# Notebook: an antibody Fv against a SnoaL-like domain protein

## The target and its site

The target was a SnoaL-like domain-containing protein from Gammaproteobacteria. The binder was an antibody Fv, a heavy-chain and a light-chain variable domain. Every structure and every outcome below was computed; nothing was measured at the bench. Numbering runs sequentially along each chain as shown, not by an antibody scheme.

Target sequence: MLNVLFDNYIEAVIEKSPSKLASLFCDDGILKLPFRTGRPIIEGNSNILEHYLASFGQAPLVFVSIEDVEIYDTADCDTFIIEYRLNGKTLPEKRGFYCLYINVFKVKNGKIKELHDYEDVLNRELILLNN

Starting design: VH: QVQLQQSGPELVKPGASVKISCKASGYTYTNKYVSWVKQRPGEGPEWIGRIHLDEGDTSSTGKFKDKATLTADKSSNTAYIHLSSLTSEDSAVYFCARDHYNKGLDYWGQGTTLTVSS VL: DIQMTQSPASLSASVGEAVTITCRLSENVGKFLAWYQQKQGKSPQLLVYRASFLEEGVPSRFSGSGSGTQFSLKINSLQPEDFGTYYCQHYKSGPYTFGGGTKLEIK

Here is the predicted structure of the unmutated complex.
């Protein structure tokens, strides 16, 4: 069950598809970005969709693949921690880059009830500035 | 629904080159890698390398560095392996397979038999 | 390259028996180990991924276990269709390698 949800999540990320990403959340889902400025907490599926529309909109990047995936169960049977490396390329120069992630997923009925997205913010900003 | 269709058998002379194709369908964005595997009669499989169907990025073993070149055609969703300077040791079945980050090689092509004969 | 030692190289067993195949690796691959079944003249087919998860359609008589450098595939209550050759393979990082295989034959 978690493997299918995570596979769909990563597919939506690599595709840069806000609607696919948002559809993986419960209607009352919660997205937290603890390492972003202001530590945003985004509540509700429509607000999560708007967040992803802004995030993926005009970034001059393509995502290619993931690797180094580790999946950790927790004492709470509905909470999982996933580490992964997301590989991509800058546009237009096609320069390779990667970002590291730790995601905490709280799952309900096969959907994301709550996601804490711990992103390598400094590296992401440096990649974007060099374009 | 993932399908990998390989080109037909090849009979070639020593010293020649050959290009084997693997047309992929049903792939998702997360699973755009294709691996190539060599298997000689009576032996186990041997991983050659993999290629990303859209971006062309490759990874391979050093053993095949000068023997095999992996390419891909994004518009036809097809991976290729080019084998050069063929010898009898290159006679084998060559498989392509979907290279999935979580499942490994979960869907395989039917195999392409290469026979190198004088 | 990560060296993989698969045991036994061949095994004879009767329908209804249980067998265990092992795979030892020279390096820690965590859980990134797969098991394949290959019938003569056919492509390998994925049985187990991430050491212990069954691929869709694989009967529950198959089970995988282990992590790090030691892994096992167990087949309970062998059926006629289970005879063939079995391979372990790591996919932690390139280059990937396969075990030498275990040929499972009818006794």
């Amino acid at each position: 069950m978690l493997n299918v949800l995570f596979d769909n999540y990563i597919e939506a990320v690599i595709e840069k598809s806000p609607s696919k990403l948002a559809s993986l959340f419960c209607d009352d889902g919660i997205l937290k970005l603890p390492f972003r400025t202001g530590r945003p907490i985004i509540e509700g599926n429509s607000n999560i969709l708007e967040h992803y529309l802004a995030s993926f909109g005009q970034a001059p990047l393509v995502f290619v693949s993931i690797e180094d995936v580790e999946i950790y169960d927790t004492a709470d049977c509905d909470t999982f921690i996933i580490e992964y490396r997301l590989n991509g390329k800058t546009l237009p120069e096609k320069r390779g880059f990667y970002c590291l992630y730790i995601n905490v997923f709280k799952v309900k009925n096969g959907k994301i009830k709550e996601l804490h997205d711990y992103e390598d913010v400094l590296n992401r900003e440096l990649i974007l500035l060099n374009n | 629904q993932v399908q990998l269709q390989q080109s037909g058998p090849e009979l070639v002379k020593p010293g020649a080159s050959v290009k084997i194709s693997c047309k992929a369908s049903g792939y998702t964005y997360t699973n755009k890698y294709v691996s190539w595997v060599k298997q000689r009669p009576g032996e186990g499989p041997e991983w050659i390398g993999r290629i990303h169907l859209d971006e062309g990025d490759t990874s391979s073993t050093g053993k095949f560095k000068d023997k095999a070149t992996l390419t891909a055609d994004k518009s036809s969703n097809t991976a290729y392996i080019h084998l050069s300077s063929l010898t009898s040791e290159d006679s084998a079945v060559y498989f392509c397979a979907r290279d999935h980050y979580n499942k490994g090689l979960d869907y395989w092509g039917q195999g392409t038999t290469l026979t190198v004969s004088s | 390259d990560i060296q993989m030692t698969q045991s036994p190289a061949s095994l004879s067993a009767s329908v209804g028996e249980a067998v265990t195949i092992t795979c030892r690796l020279s390096e820690n691959v965590g859980k990134f180990l797969a098991w394949y079944q290959q019938k003569q003249g056919k492509s390998p087919q994925l049985l187990v991924y991430r050491a212990s998860f069954l691929e869709e359609g694989v009967p529950s008589r198959f089970s995988g276990s282990g992590s790090g450098t030691q892994f096992s595939l167990k087949i309970n209550s062998l059926q006629p269709e289970d005879f063939g050759t079995y391979y372990c393979q790591h996919y932690k990082s390139g280059p990937y390698t396969f075990g030498g295989g275990t040929k499972l034959e009818i006794k």

The site combined a helix near the target's N-terminus, carrying Phe6, Asp7, Ile10, Glu11, Ile14 and Glu15, with neighboring strands and a loop that included Val64, Ser65, Ile66, Val69 and Lys89. It was therefore a greasy surface edged with charge, mostly negative on the helix.

In the starting model, heavy-chain CDR-H1 lay along the helix. In CDR-H2, His52 hydrogen-bonded to the backbone of target Val64, while Glu55 and Asp57 formed salt bridges with target Lys89. Tyr101 in CDR-H3 reached between helix and strand. The light chain touched Val69 through Phe32 and Arg50.

## Heavy-chain Tyr101 and light-chain position 50

Trial 1 paired two heavy-chain mutations, Y29A in CDR-H1 + Y101H in CDR-H3. Tyr29 had packed against target Ile14 and Glu15. Tyr101 had packed against Phe6, Asp7, Ile66 and Val69, and also hydrogen-bonded to Asp7. The pair was strongly disfavored by the calculation, and the starting design remained the incumbent. The variant's placement was too uncertain for its contacts to be read. Both mutations removed aromatic bulk or changed its character, but their effects could not be separated.

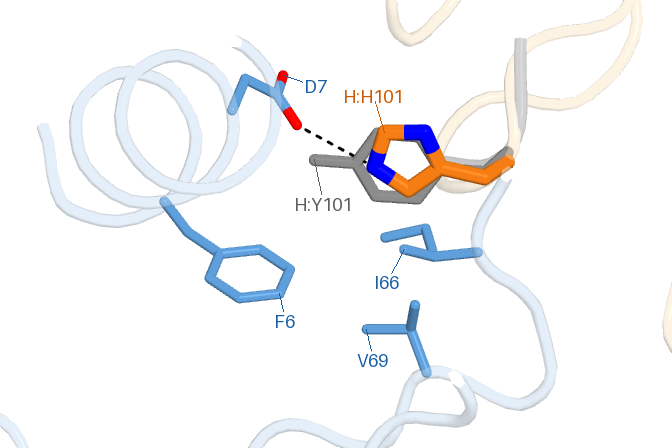
Heavy-chain Y101H, with the old side chain in gray, the new one in orange and target residues Phe6, Asp7, Ile66 and Val69 in blue. The close-ups each come from a single predicted structure, whose polar contacts are dashed; the discussion ignores those that don't recur across predictions.

Trial 2 made the light-chain mutation R50M in CDR-L2, where Arg50 had hydrogen-bonded to the backbone of target Val69. The prediction came out essentially level, and the incumbent was kept. Met50 made no steady contact with the target. Since losing the arginine's hydrogen bond cost so little, that bond probably contributed little to predicted binding.

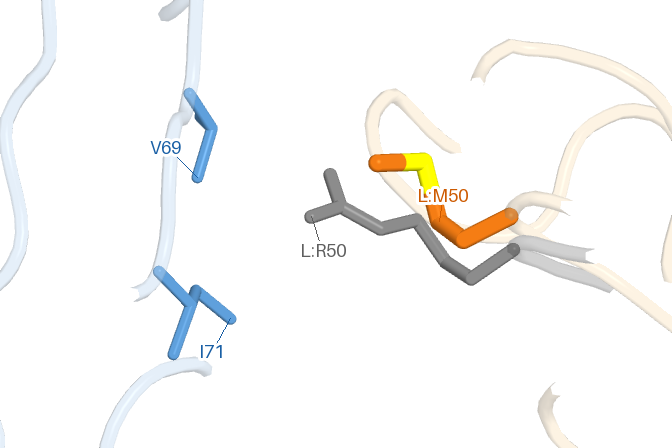
Light-chain R50M beside target residues Val69 and Ile71.

Trial 3 took heavy-chain Tyr101 alone and made Y101N, putting a small polar side chain where the tyrosine had packed against Phe6, Asp7, Ile66 and Val69 and bonded to Asp7. This variant was predicted to bind far more weakly, so the incumbent stood. Again no trustworthy placement emerged. Asparagine has no ring with which to fill a greasy pocket, which probably explains much of the loss.

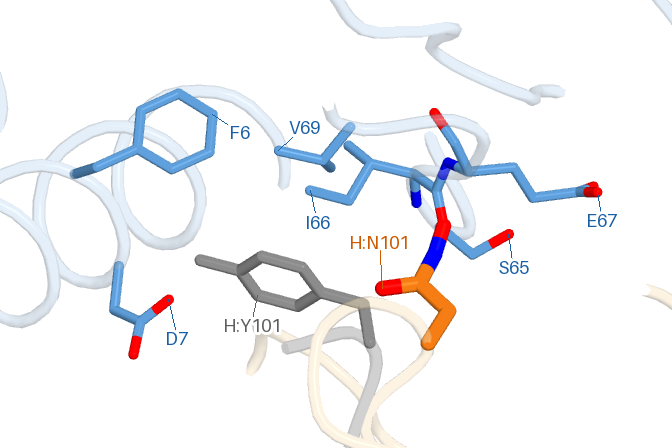
Heavy-chain Y101N with target residues Phe6, Asp7, Ser65, Ile66, Glu67 and Val69.

## Light-chain positions 32, 49, 50 and 92

Trial 4 moved to CDR-L1 with the light-chain mutation F32H. Phe32 had packed against target Val69. The change was predicted to boost binding, and F32H was carried forward in a new incumbent. His32 now hydrogen-bonded to the backbone of Val69. On the heavy chain, Thr28 gained a hydrogen bond to target Glu11, as did the backbones of Tyr29 and Thr30. Histidine probably suited the spot because it keeps a ring while adding polarity.

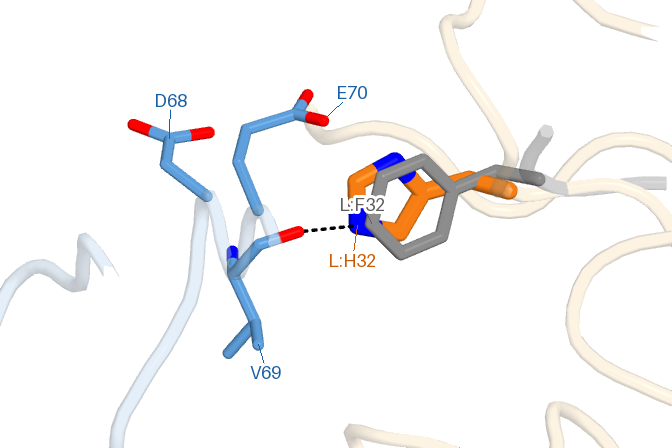
Light-chain F32H near target residues Asp68, Val69 and Glu70.

Trial 5 returned to CDR-L2 with the light-chain mutation R50Y. In the incumbent, Arg50 hydrogen-bonded to the backbone of target Val69 and packed on Ile71. Tyrosine came out ahead in the prediction, and R50Y joined the incumbent. Tyr50 packed on Ile71 and hydrogen-bonded to its backbone. Elsewhere, heavy-chain His100 gained a hydrogen bond to target Asp7 and light-chain Lys92 a salt bridge with Glu70, while the backbone hydrogen bonds from heavy-chain Tyr29 and Thr30 to Glu11 disappeared. A likely reason is that tyrosine offers both an aromatic face for isoleucine and a polar hydroxyl.

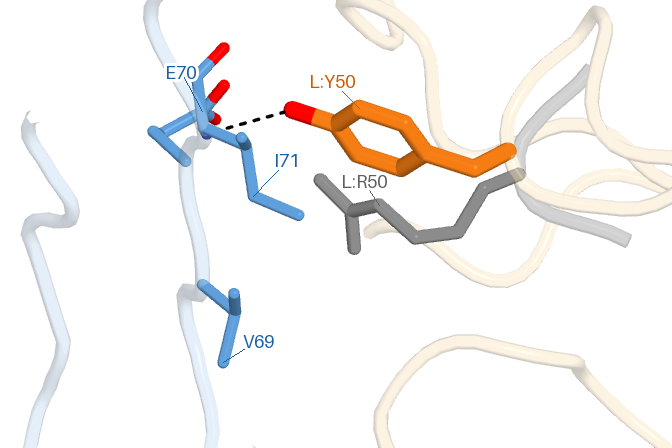
Light-chain R50Y with target residues Val69, Glu70 and Ile71.

Trial 6 joined two light-chain mutations, H32E in CDR-L1 + Y49K in the framework. His32 had bonded to the backbone of target Val69, and Tyr49 to target Asn3. Together they were expected to reduce affinity sharply, and the incumbent was unchanged. No reliable placement was obtained. A negative charge at position 32 may sit poorly near target Asp68 and Glu70, though the pairing leaves each mutation's share unknown.

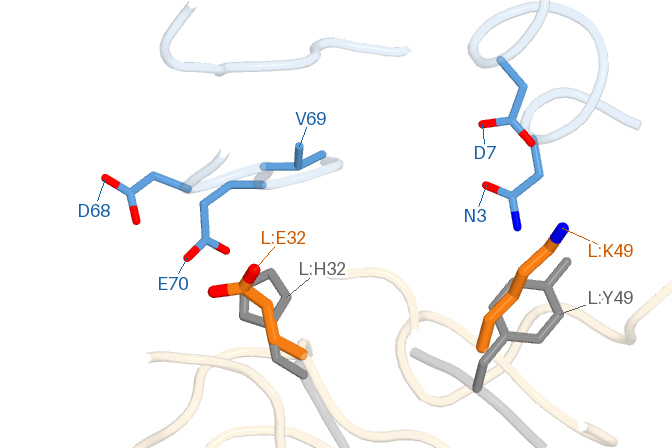
Light-chain H32E and Y49K with target residues Asn3, Asp7, Asp68, Val69 and Glu70.

Trial 7 cut light-chain Tyr50 back with Y50A, removing the side chain that packed on target Ile71 and bonded to its backbone. Alanine fell behind in the prediction, and the incumbent kept its tyrosine. Ala50 held no steady contact. Its methyl group is probably too small to replace either interaction.

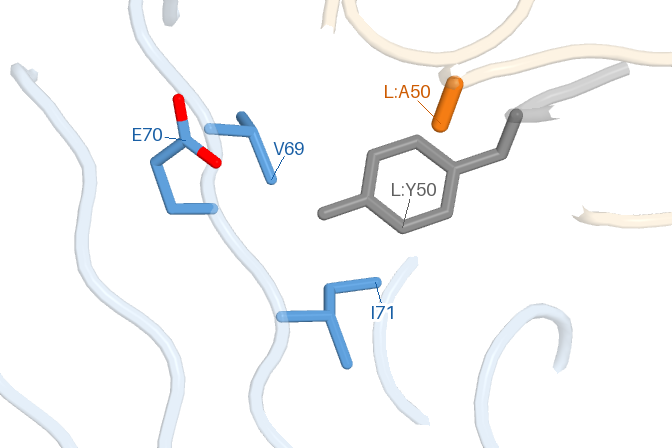
Light-chain Y50A beside target residues Val69, Glu70 and Ile71.

Trial 8 combined two light-chain mutations, Y49V in the framework + K92E in CDR-L3. Tyr49 had hydrogen-bonded to target Asn3, and Lys92 had formed a salt bridge with target Glu70. The calculation disfavored the pair heavily, leaving the incumbent in place. The new contacts could not be read with confidence. Reversing the charge at position 92 would set acid against acid, a plausible source of harm, but valine arrived at the same time.

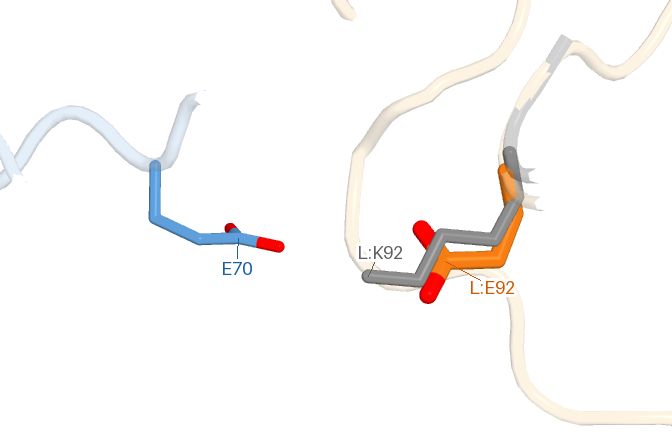
Light-chain K92E laid onto the earlier design's pose, with target residue Glu70.

## Heavy-chain CDR-H1 and CDR-H3

Trial 9 made the heavy-chain mutation Y29S in CDR-H1, where Tyr29 had packed against target Ile14 and Glu15. Predicted binding was nearly unchanged, and the incumbent was retained. Ser29 packed on Glu15 and hydrogen-bonded to it, while heavy-chain Asn102 began packing on Val69. The polar contact may have made up for the lost aromatic surface.

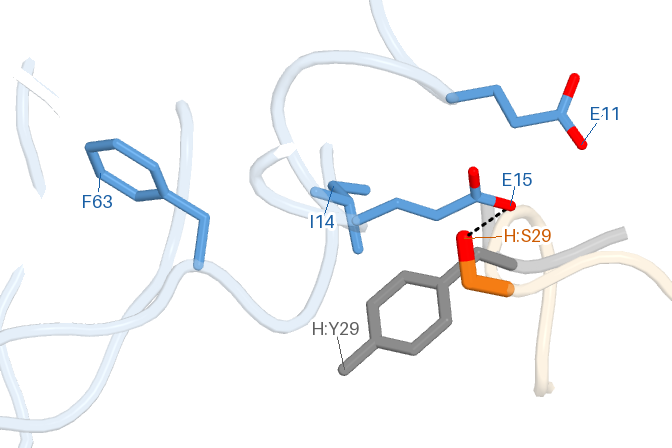
Heavy-chain Y29S with target residues Glu11, Ile14, Glu15 and Phe63.

Trial 10 paired heavy-chain N102L in CDR-H3 + light-chain G30N in CDR-L1. Asn102 had only grazed target Val69 and Ile71, and Gly30 had made no steady contact. The combination was predicted to bind more tightly, and both mutations entered the incumbent. Leu102 packed on Asn3 and Ile71, while Asn30 packed on Glu70 and hydrogen-bonded to it. A greasy side chain by isoleucine and a polar one by glutamate both make chemical sense, but the gain belongs to the pair.

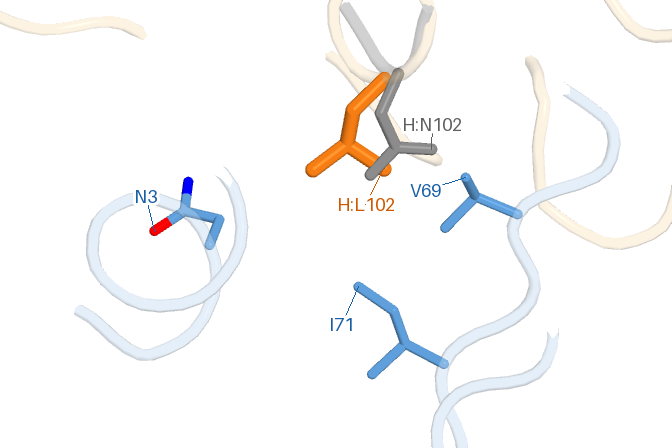
Heavy-chain N102L near target residues Asn3, Val69 and Ile71.

Trial 11 tested another aromatic at heavy-chain position 101 with Y101W. Tyr101 still packed against target Phe6, Asp7, Ile66 and Val69 and hydrogen-bonded to Asp7. Tryptophan was predicted to diminish binding, so the incumbent did not change. Trp101 kept all four packing partners but lost the hydrogen bond, even as heavy-chain Asp57 regained its salt bridge with Lys89. The missing polar contact is the likeliest cost.

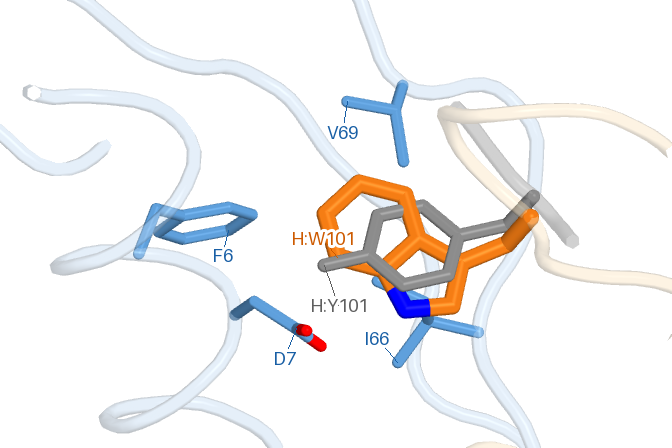
Heavy-chain Y101W with target residues Phe6, Asp7, Ile66 and Val69.

Trial 12 joined heavy-chain Y33E in CDR-H1 + Y101N in CDR-H3. Tyr33 had made only slight contact with target Ser65, whereas Tyr101 held its full set of partners. The double mutant came out behind in the prediction, and the incumbent stayed. Glu33 had no steady contact, and Asn101 packed only on Ile66, although the Asp57–Lys89 salt bridge returned. Loss of the tyrosine's packing is a reasonable suspect, with the part played by Y33E unresolved.

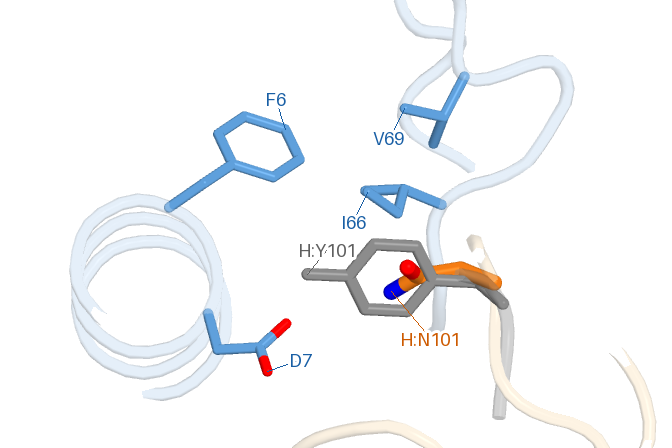
Heavy-chain Y101N with target residues Phe6, Asp7, Ile66 and Val69.

## Light-chain CDR-L1 and CDR-L2

Trial 13 combined light-chain H32N in CDR-L1 + Y50L in CDR-L2. His32 had bonded to the backbone of target Val69, and Tyr50 had packed on Ile71 and bonded to its backbone. Predicted binding dropped severely, and the incumbent was kept. Asn32 preserved its hydrogen bond, but Leu50 only skimmed Asn3 and Ile71. Light-chain Asn30 left its hydrogen bond with Glu70 for the backbone of Ile71 and packed on target Tyr72. Heavy-chain Arg50 gained a salt bridge with target Glu67, while Thr28 lost its packing on Glu11 and His52 its bond to the Val64 backbone. Leucine cannot hydrogen-bond through its side chain, which may have contributed.

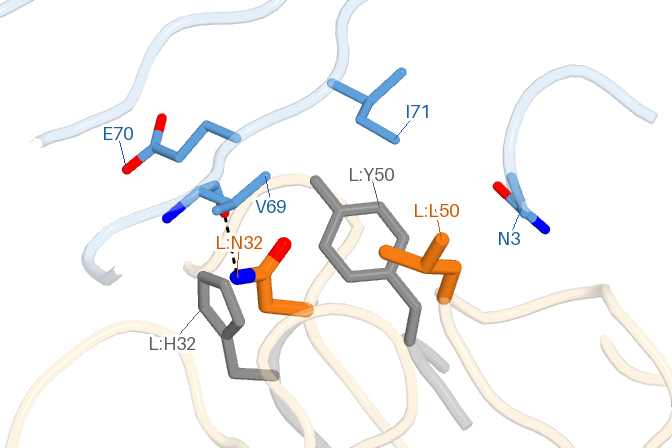
Light-chain Y50L and H32N with target residues Asn3, Val69, Glu70 and Ile71.

Trial 14 made light-chain H32F alone, replacing the histidine that bonded to the backbone of target Val69. Phenylalanine was disfavored by the calculation, and His32 remained in the incumbent. Phe32 packed on Asp68 and Val69. Heavy-chain Asp57 gained its salt bridge with Lys89 and light-chain Tyr50 a hydrogen bond to the Val69 backbone, but light-chain Asn30 lost its packing on Glu70 and Lys92 its salt bridge there. The ring survived without its polarity, which was probably the weakness.

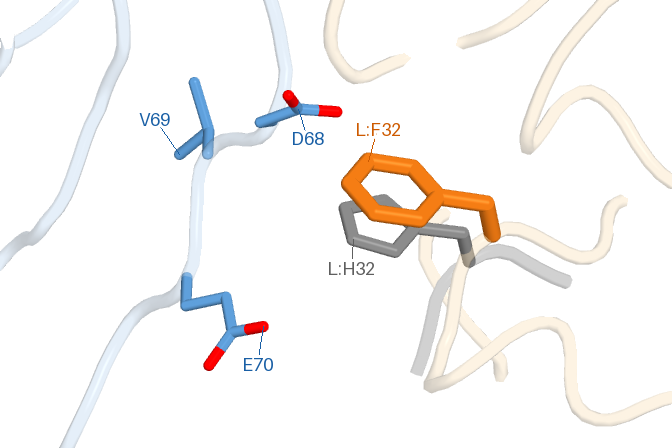
Light-chain H32F with target residues Asp68, Val69 and Glu70.

Trial 15 made light-chain Y50R, placing a long, charged side chain where Tyr50 had packed on target Ile71 and bonded to its backbone. It was predicted to bind more weakly, and the incumbent held. Arg50 still packed on Ile71 but lost the hydrogen bond. Heavy-chain Leu102 also lost its packing on Ile71, and light-chain Tyr49 its bond to Asn3. Arginine's charge is probably a poorer match for isoleucine than an aromatic ring.

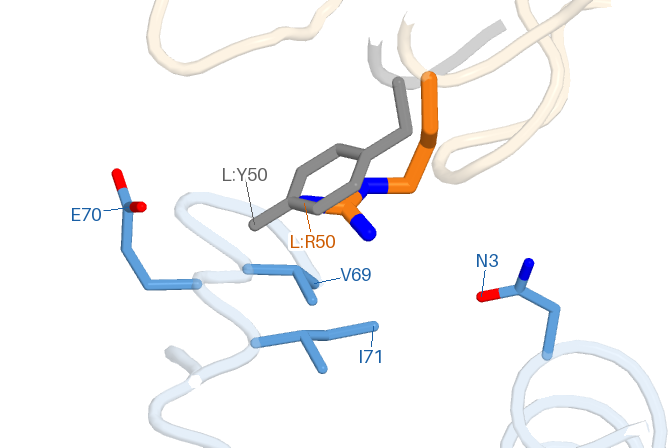
Light-chain Y50R near target residues Asn3, Val69, Glu70 and Ile71.

Trial 16 made light-chain H32N by itself, again at the side chain bonded to the backbone of target Val69. This mutation was expected to reduce affinity, and the incumbent was unaltered. Asn32 made only marginal contact with Val69. Heavy-chain Tyr29 added packing on Glu11, while light-chain Asn30 lost its packing on Glu70. Asparagine is polar but smaller than histidine and has no ring, so it probably fills the spot less well.

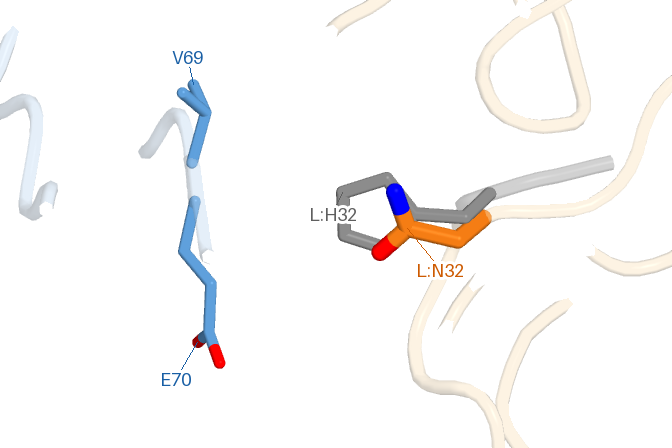
Light-chain H32N beside target residues Val69 and Glu70.

Trial 17 paired light-chain H32F in CDR-L1 + F53L in CDR-L2. His32 had its usual bond to the Val69 backbone, and Phe53 had lightly touched target Asn3 and Ile71. The pair trailed the incumbent in the prediction and was not adopted. Phe32 packed on Asp68 and Val69, and Leu53 only brushed Asn3. Asp57 gained its salt bridge with Lys89, but the contacts of Asn30 and Lys92 with Glu70 were lost as before. H32F alone had already been unfavorable, so no separate effect of F53L can be claimed.

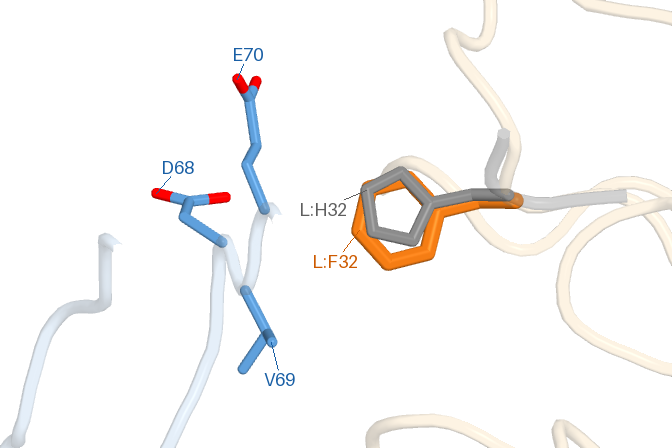
Light-chain H32F with target residues Asp68, Val69 and Glu70.

## The final design

The best design overall was the incumbent formed in trial 10, carrying light-chain F32H, R50Y and G30N with heavy-chain N102L. It was predicted to bind far more tightly than the starting design, through a confidently modelled interface.

Final design: VH: QVQLQQSGPELVKPGASVKISCKASGYTYTNKYVSWVKQRPGEGPEWIGRIHLDEGDTSSTGKFKDKATLTADKSSNTAYIHLSSLTSEDSAVYFCARDHYLKGLDYWGQGTTLTVSS VL: DIQMTQSPASLSASVGEAVTITCRLSENVNKHLAWYQQKQGKSPQLLVYYASFLEEGVPSRFSGSGSGTQFSLKINSLQPEDFGTYYCQHYKSGPYTFGGGTKLEIK

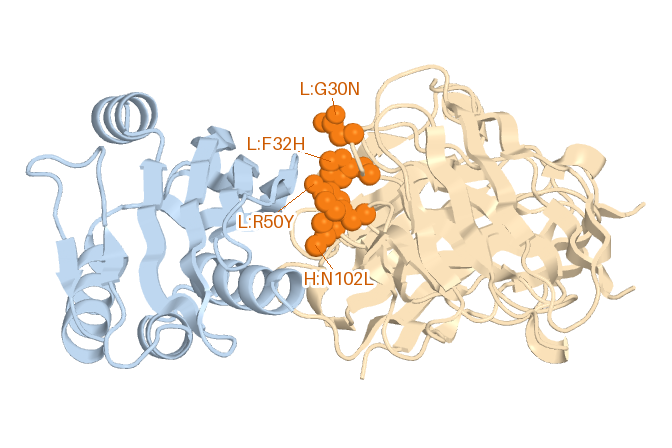
The whole final complex, with the target in pale blue, the binder in pale orange and the side chains that differ from the start as orange spheres.

## What this target wants from a binder

The predictions favor tyrosine at heavy-chain position 101, where the site wants both an aromatic ring among Phe6, Ile66 and Val69 and a polar group for Asp7. Asparagine and tryptophan each fell behind alone; histidine did so only alongside Y29A.

Light-chain position 32 favored histidine, a polar ring beside Val69. Phenylalanine and asparagine each lost ground alone, and glutamate did so in a pair. Position 50 favored tyrosine against Ile71; alanine and arginine were weaker in the prediction, as was leucine when paired with H32N.

Leucine at heavy-chain position 102 and asparagine at light-chain position 30 were favored together, so their separate worth remains open. Light-chain Tyr49 and Lys92 look worth keeping for Asn3 and Glu70, though they were changed only in pairs. Added negative charge near Glu70 is best avoided, with the same caution. Heavy-chain position 29 appears more forgiving, since serine matched tyrosine.

Finally, one regained contact was no guarantee of a better prediction: the Asp57–Lys89 salt bridge returned in several variants that still fell behind.